User: The site on this HMA domain-containing protein from Ricinus communis is mostly small and aliphatic helix side chains, with a short loop and a few polar groups alongside. How can a nanobody cover the nonpolar surface while accommodating the charges?

The target sequence is MDKVTLHIDGMACGGCAATVQKVLSGIEGVADAQVSHQTASAEITYDASKVQPATLASAVTQAGYPAK

The starting nanobody is QVQLQESGGGLVQPGGSLRLSCAASGLTDDLKSVGWFRQAPGKEREFVAMIQLIIGRTDYADSVKGRFTISRDNGKNTVYLQMDSLKPEDTAVYYCAASTKILLGNYSPEKMDSWGQGTQVTVSS

Folding the sequences together gives this model.
Amino acid sequence: MDKVTLHIDGMACGGCAATVQKVLSGIEGVADAQVSHQTASAEITYDASKVQPATLASAVTQAGYPAK
Amino acid sequence: QVQLQESGGGLVQPGGSLRLSCAASGLTDDLKSVGWFRQAPGKEREFVAMIQLIIGRTDYADSVKGRFTISRDNGKNTVYLQMDSLKPEDTAVYYCAASTKILLGNYSPEKMDSWGQGTQVTVSS
Repeated sequence: MDKVTLHIDGMACGGCAATVQKVLSGIEGVADAQVSHQTASAEITYDASKVQPATLASAVTQAGYPAK
Repeated sequence: QVQLQESGGGLVQPGGSLRLSCAASGLTDDLKSVGWFRQAPGKEREFVAMIQLIIGRTDYADSVKGRFTISRDNGKNTVYLQMDSLKPEDTAVYYCAASTKILLGNYSPEKMDSWGQGTQVTVSS
């Protein structure tokens, strides 16, 4: 399992972080996602054979939270 | 469990249009991806289109890009496949399929958790 940290804009409160966590945790290949609106980031544990960090960032961006 | 019911199939002339519907019922709260596969006689089931229910992302097989559009009904558990500019090679049984995972770019039949019964689409003069 690999780990990546994404920087995520637009999370104003814990509710936004919970939404981002729901999206990330639902993606095939993601084993764990810990999202913090305070640090504007997510630490993601994932299977690199199933999903790549650029794809994770794209999914969060499409949910309304620009990520990189 | 989840039940998927397709409708809208039929016979159409080349260049024509059809709209397929997939109605989901049962334990639908966990569904995250819904899409369409098709199987022509003597061929394996192949990916056509997928929509991610939470994030709204859509993906298409190269053979249907620009001709087919997947969408969903805002107030209902129904997904649509609008098929325009139909060709004889689009003739197949079309299956609705659903997954409890957000699938991004890896759309093989074995990743789907639920399947419909299939609806026949025939494109012939």

Expert: The starting model uses I55 in CDR2 and I102 and L104 in CDR3 to cover target V23, I27, T55, A59 and A63, while binder K111 forms a salt bridge with target E28. Numbering is sequential along each chain, with no antibody scheme. All structures and binding outcomes here are computational estimates, and none has been measured. Each candidate is compared with the parent sequence, the best design up to that point.

User: The first candidate is I54->L in CDR2. The isoleucine only grazes target K22 and V23.

Expert: This is predicted to be beneficial, and L54 enters the parent sequence. Leucine rests against target K22. Moving the branch one carbon outward probably helps it meet the nonpolar stem of that lysine.

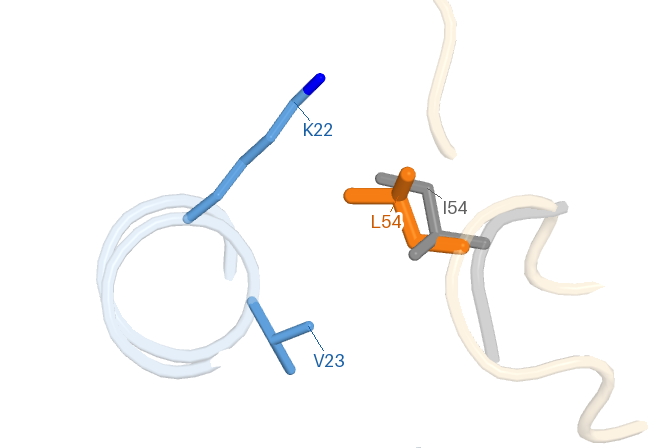
I54->L is shown near target K22 and V23, with the old side chain gray, the new one orange and target residues blue. Only one of the repeated predictions is pictured each time, with dashes for its possible hydrogen bonds; the discussion ignores those that don't recur across predictions.

User: What about L103->Q in CDR3, where leucine lies against target E28?

Expert: The mutation is predicted to be deleterious. Glutamine hardly reaches E28. Although glutamate is charged, its methylene groups offer a nonpolar surface, which leucine may cover better.

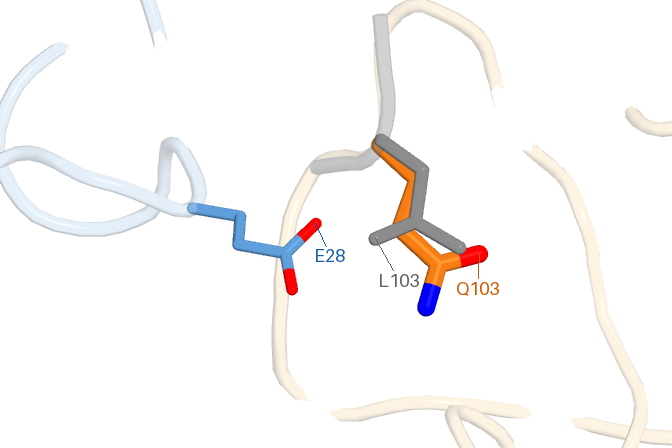
L103->Q is shown beside target E28.

User: Q52 in CDR2 has no consistent contact with the target. How does Q52->Y fare?

Expert: It is predicted to be strongly deleterious, and the complex can no longer be modelled reliably. Contacts do not explain this, though a large ring might disturb the neighboring binder loops.

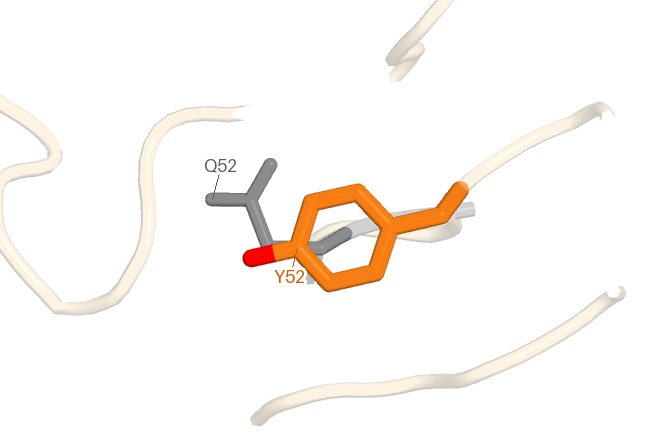
Q52->Y is shown with no target residue close enough to draw.

User: Next is K101->H in CDR3. In the current parent, the lysine just brushes target G26 and E28.

Expert: Histidine is predicted to be deleterious here, even though it makes fuller contact with E28. It is mostly uncharged at neutral pH, so the cost may be a lost positive charge near that glutamate.

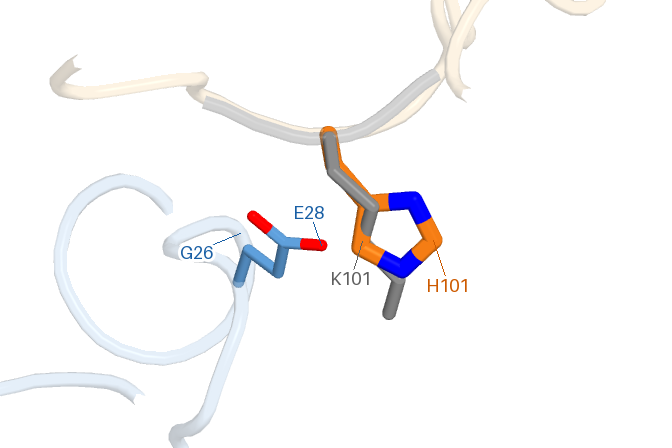
K101->H is shown with target G26 and E28.

User: And L54->Y, replacing the leucine that rests against target K22?

Expert: That is predicted to be severely deleterious. No dependable binding arrangement emerges, so the new contacts are unknown. A rigid phenol ring may be too bulky for this spot.

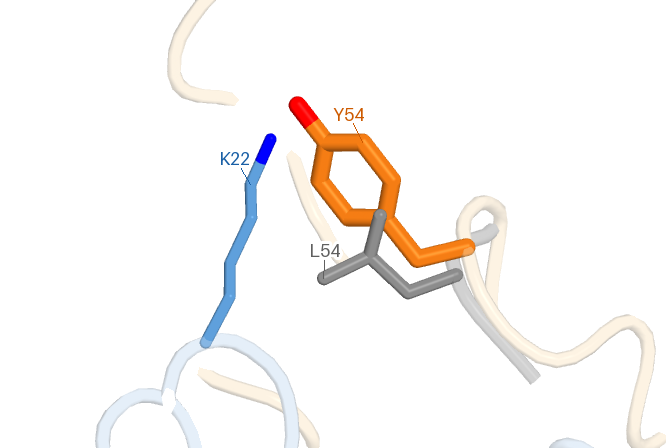
L54->Y is shown beside target K22.

User: L104 in CDR3 touches target I27 and T55. What happens with L104->S?

Expert: Serine is predicted to be highly deleterious, leaving the nanobody's placement uncertain. Such a small, polar residue probably cannot replace the hydrophobic cover that leucine gives this patch.

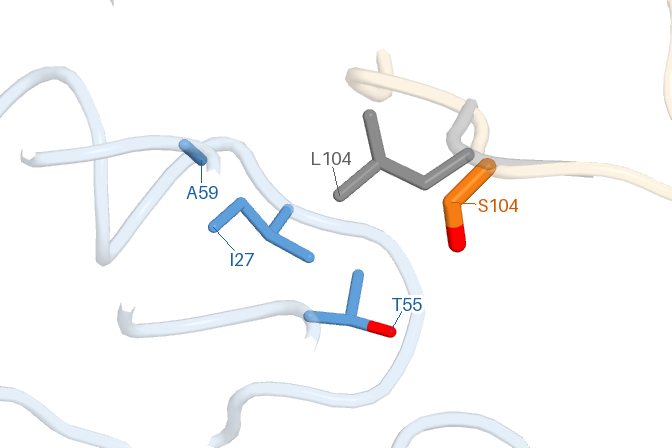
L104->S is shown with target I27, T55 and A59.

User: Consider L31->I + T100->K, in CDR1 and CDR3. Neither original residue stays in contact with the target.

Expert: Together they are predicted to be beneficial, and both join the parent sequence. Neither new residue contacts the target consistently, and binder K32 loses its contact with target G26. The contacts do not account for the gain, and neither mutation can be credited alone.

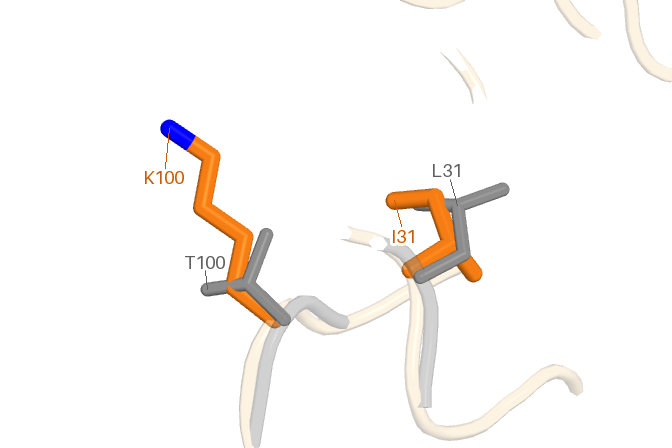
L31->I + T100->K is shown with no target residue within drawing range.

User: P109 in CDR3 also makes no lasting target contact. What does P109->V do?

Expert: The change is predicted to be neutral, so proline stays. Valine also remains off the interface, and the loop apparently does not depend on the proline ring.

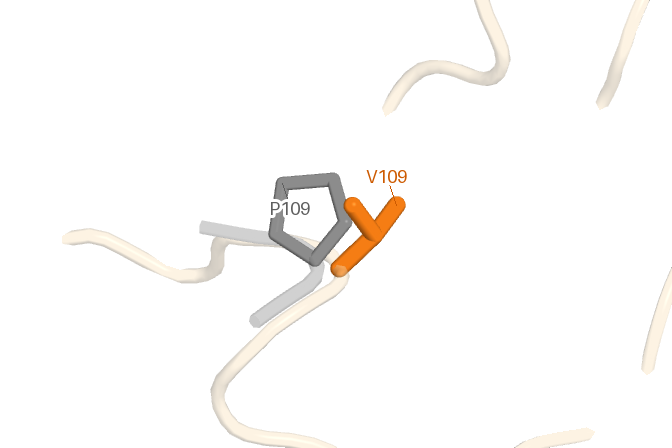
P109->V is shown without any nearby target residue.

User: How about L104->F, at the leucine touching target I27 and T55?

Expert: This candidate is predicted to be deleterious. Phenylalanine keeps those contacts and adds target A59, while binder L54 gains target V23. However, binder R57 loses target Q62. The larger ring may shift how the nanobody sits.

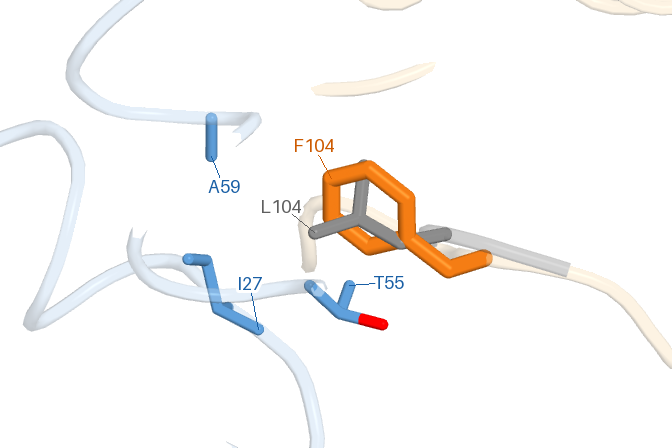
L104->F is shown with target I27, T55 and A59.

User: L54->Y comes up again, now in the parent containing I31 and K100. The leucine still contacts target K22.

Expert: Here too it is predicted to be strongly deleterious. This time the model places tyrosine against K22 with a hydrogen bond to it, and binder K32 regains target G26. Those contacts do not explain the loss, but an exposed hydrogen bond competes with water and may not offset an awkward fit.

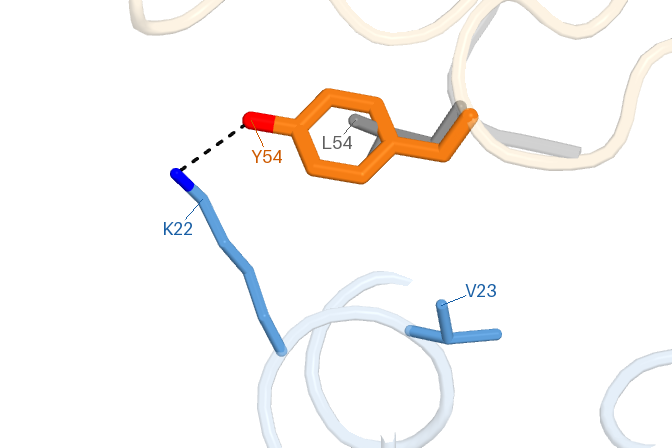
L54->Y is shown with target K22 and V23.

User: Next comes I102->L + L104->P. I102 contacts target V23, G26 and I27, and its backbone hydrogen bonds to the backbone of G26 and E28. L104 touches target I27 and T55.

Expert: The pair is predicted to be very deleterious, with no trustworthy model of the complex. Proline restricts the backbone and removes an amide hydrogen, while leucine reshapes a central contact. Either could disrupt the pairing of CDR3 with the target loop.

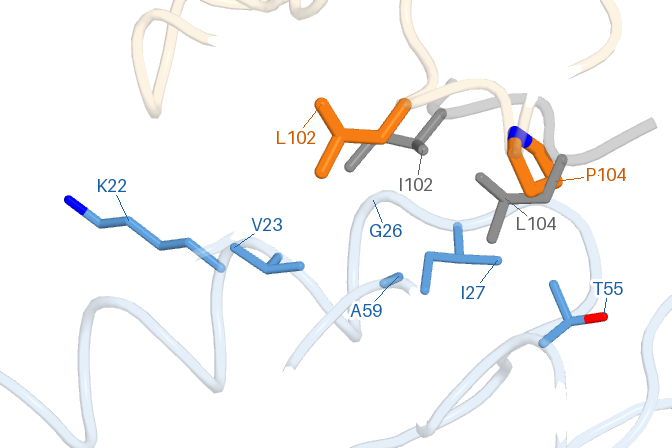
I102->L + L104->P is shown with target K22, V23, G26, I27, T55 and A59.

User: What about I55->V + R57->T in CDR2? I55 covers target V23, A59 and A63, and R57 lies against target Q62.

Expert: This combination is predicted to be strongly deleterious, and its docking is unresolved. Both replacements are shorter, so CDR2 may no longer reach the target helices well. Their separate effects are unknown.

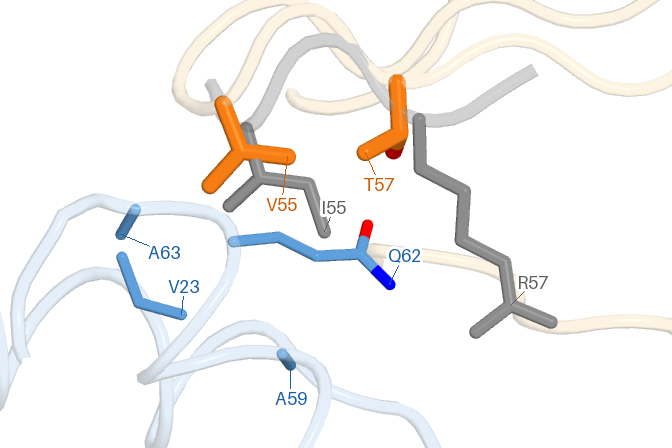
I55->V + R57->T is shown with target V23, A59, Q62 and A63.

User: And R57->K + I102->L? The arginine contacts target Q62, and the isoleucine sits over target V23, G26 and I27, with backbone hydrogen bonds to G26 and E28.

Expert: Despite preserving charge and hydrophobicity, these mutations are predicted to be severely deleterious. The model cannot settle on a bound position. Arginine's flat guanidinium group or isoleucine's branching next to the backbone may matter, but neither is isolated here.

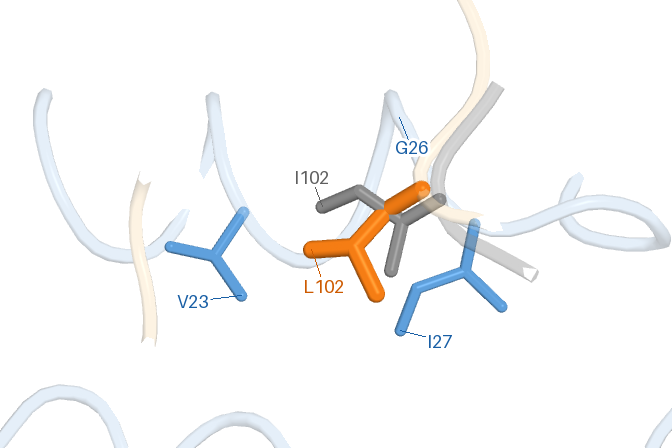
I102->L from this pair is shown with target V23, G26 and I27.

User: D30 in CDR1 has no persistent target contact. What is the effect of D30->S?

Expert: It is predicted to be neutral, and the parent keeps D30. Serine makes no regular contact either, suggesting that this negative charge matters little to the interface.

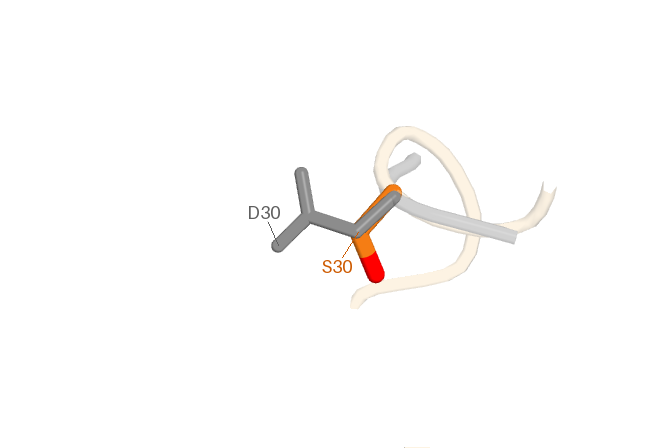
D30->S is shown with no target residue close enough to include.

User: G56 sits between I55 and R57 in CDR2, without a stable target contact of its own. What about G56->S?

Expert: Serine is predicted to be beneficial and is carried forward. Its backbone hydrogen bonds to the backbone of target Q62, and binder K32 again contacts target G26. Since the bond does not use the hydroxyl, serine may help by steadying the loop in a suitable shape.

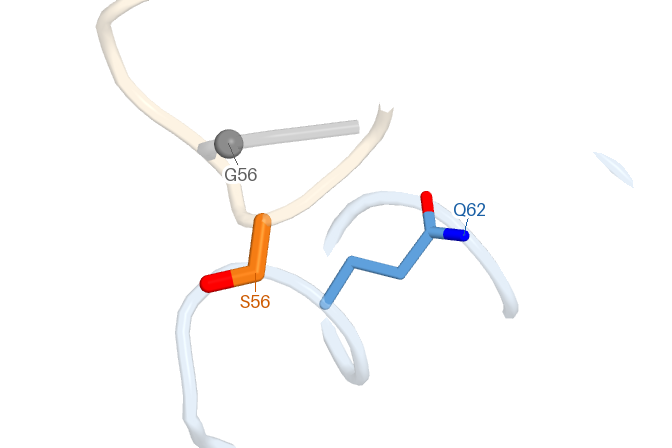
G56->S is shown beside target Q62.

User: How does L54->F compare with the leucine resting against target K22?

Expert: It is predicted to be deleterious. Phenylalanine loses K22 and only skims target V23 and A63, although binder L104 gains target A59. Together with the tyrosine results, this suggests that aromatic rings fit here less well than leucine.

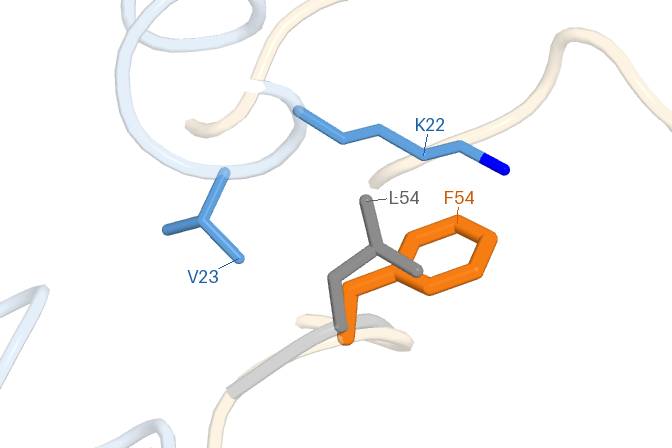
L54->F is shown with target K22 and V23.

User: Binder I55 now touches target V23, A59, Q62 and A63. What does I55->L do?

Expert: The swap is predicted to be deleterious. Leucine touches the same residues, and binder L54 adds target V23, so no lost contact explains it. Isoleucine's branching may fit the surface more closely or support the loop better.

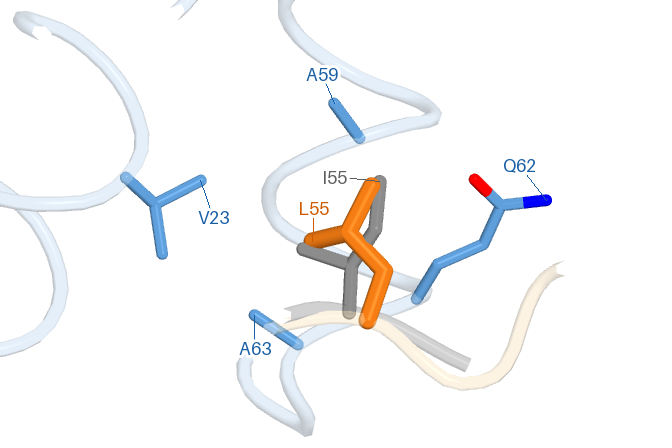
I55->L is shown with target V23, A59, Q62 and A63.

User: What about S108->T in CDR3, where serine makes no sustained contact with the target?

Expert: This mutation is predicted to be beneficial, and T108 becomes part of the parent sequence. Threonine also stays off the target, but binder L104 now reaches target A59. The extra methyl group may act indirectly by adjusting CDR3.

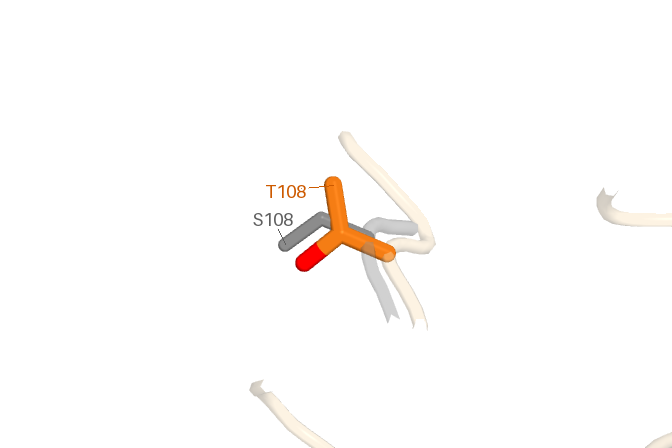
S108->T is shown with no target residue near enough to draw.

User: Then there is S56->T + L104->F. S56 makes the backbone hydrogen bond with target Q62, and L104 touches target I27, T55 and A59.

Expert: The two together are predicted to be strongly deleterious, so the parent stands. Both new residues retain those contacts, but binder R57 loses target Q62, as it does with L104->F alone. Phenylalanine probably contributes. Threonine may add to the cost, but it never appears alone and the parent has changed since that comparison.

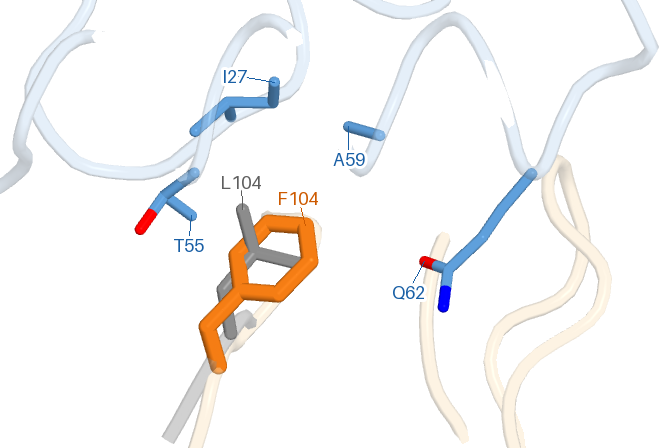
L104->F from this pair is shown with target I27, T55, A59 and Q62.

User: Which design comes out best overall?

Expert: It carries L31->I + I54->L + G56->S + T100->K + S108->T. It is predicted to bind far better than the starting nanobody, and its interface is modelled with confidence.

Its sequence is QVQLQESGGGLVQPGGSLRLSCAASGLTDDIKSVGWFRQAPGKEREFVAMIQLLISRTDYADSVKGRFTISRDNGKNTVYLQMDSLKPEDTAVYYCAASKKILLGNYTPEKMDSWGQGTQVTVSS

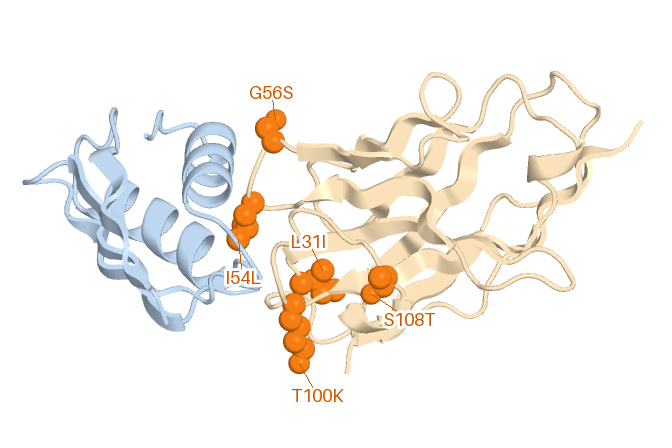
The final complex is shown with the target pale blue, the binder pale orange and side chains that differ from the start as orange spheres.

User: So what does this target want from a binder?

Expert: The predictions favor aliphatic side chains of particular shapes, supported by backbone hydrogen bonds. In CDR2, that means L54 against target K22, I55 over target V23, A59, Q62 and A63, and S56 and R57 engaging target Q62.

In CDR3, they favor keeping I102 over target V23, G26 and I27, with its backbone paired to the target loop, and L104 against target I27, T55 and A59. Around target E28, the favored design combines nonpolar L103 with positive K101 and the K111 salt bridge. Away from the contacts, T108 and the I31 and K100 pair are also preferred, while binder positions 30 and 109 tolerate the replacements examined.

The predictions disfavor aromatic rings at binder positions 52, 54 and 104, histidine at 101, and polar replacements for L103 or L104. Even leucine for I55 carries a predicted cost. I102 and R57 change only within pairs, so the case for keeping them is less direct. Here, matching the shape of the surface appears to matter more than adding bulk or contacts.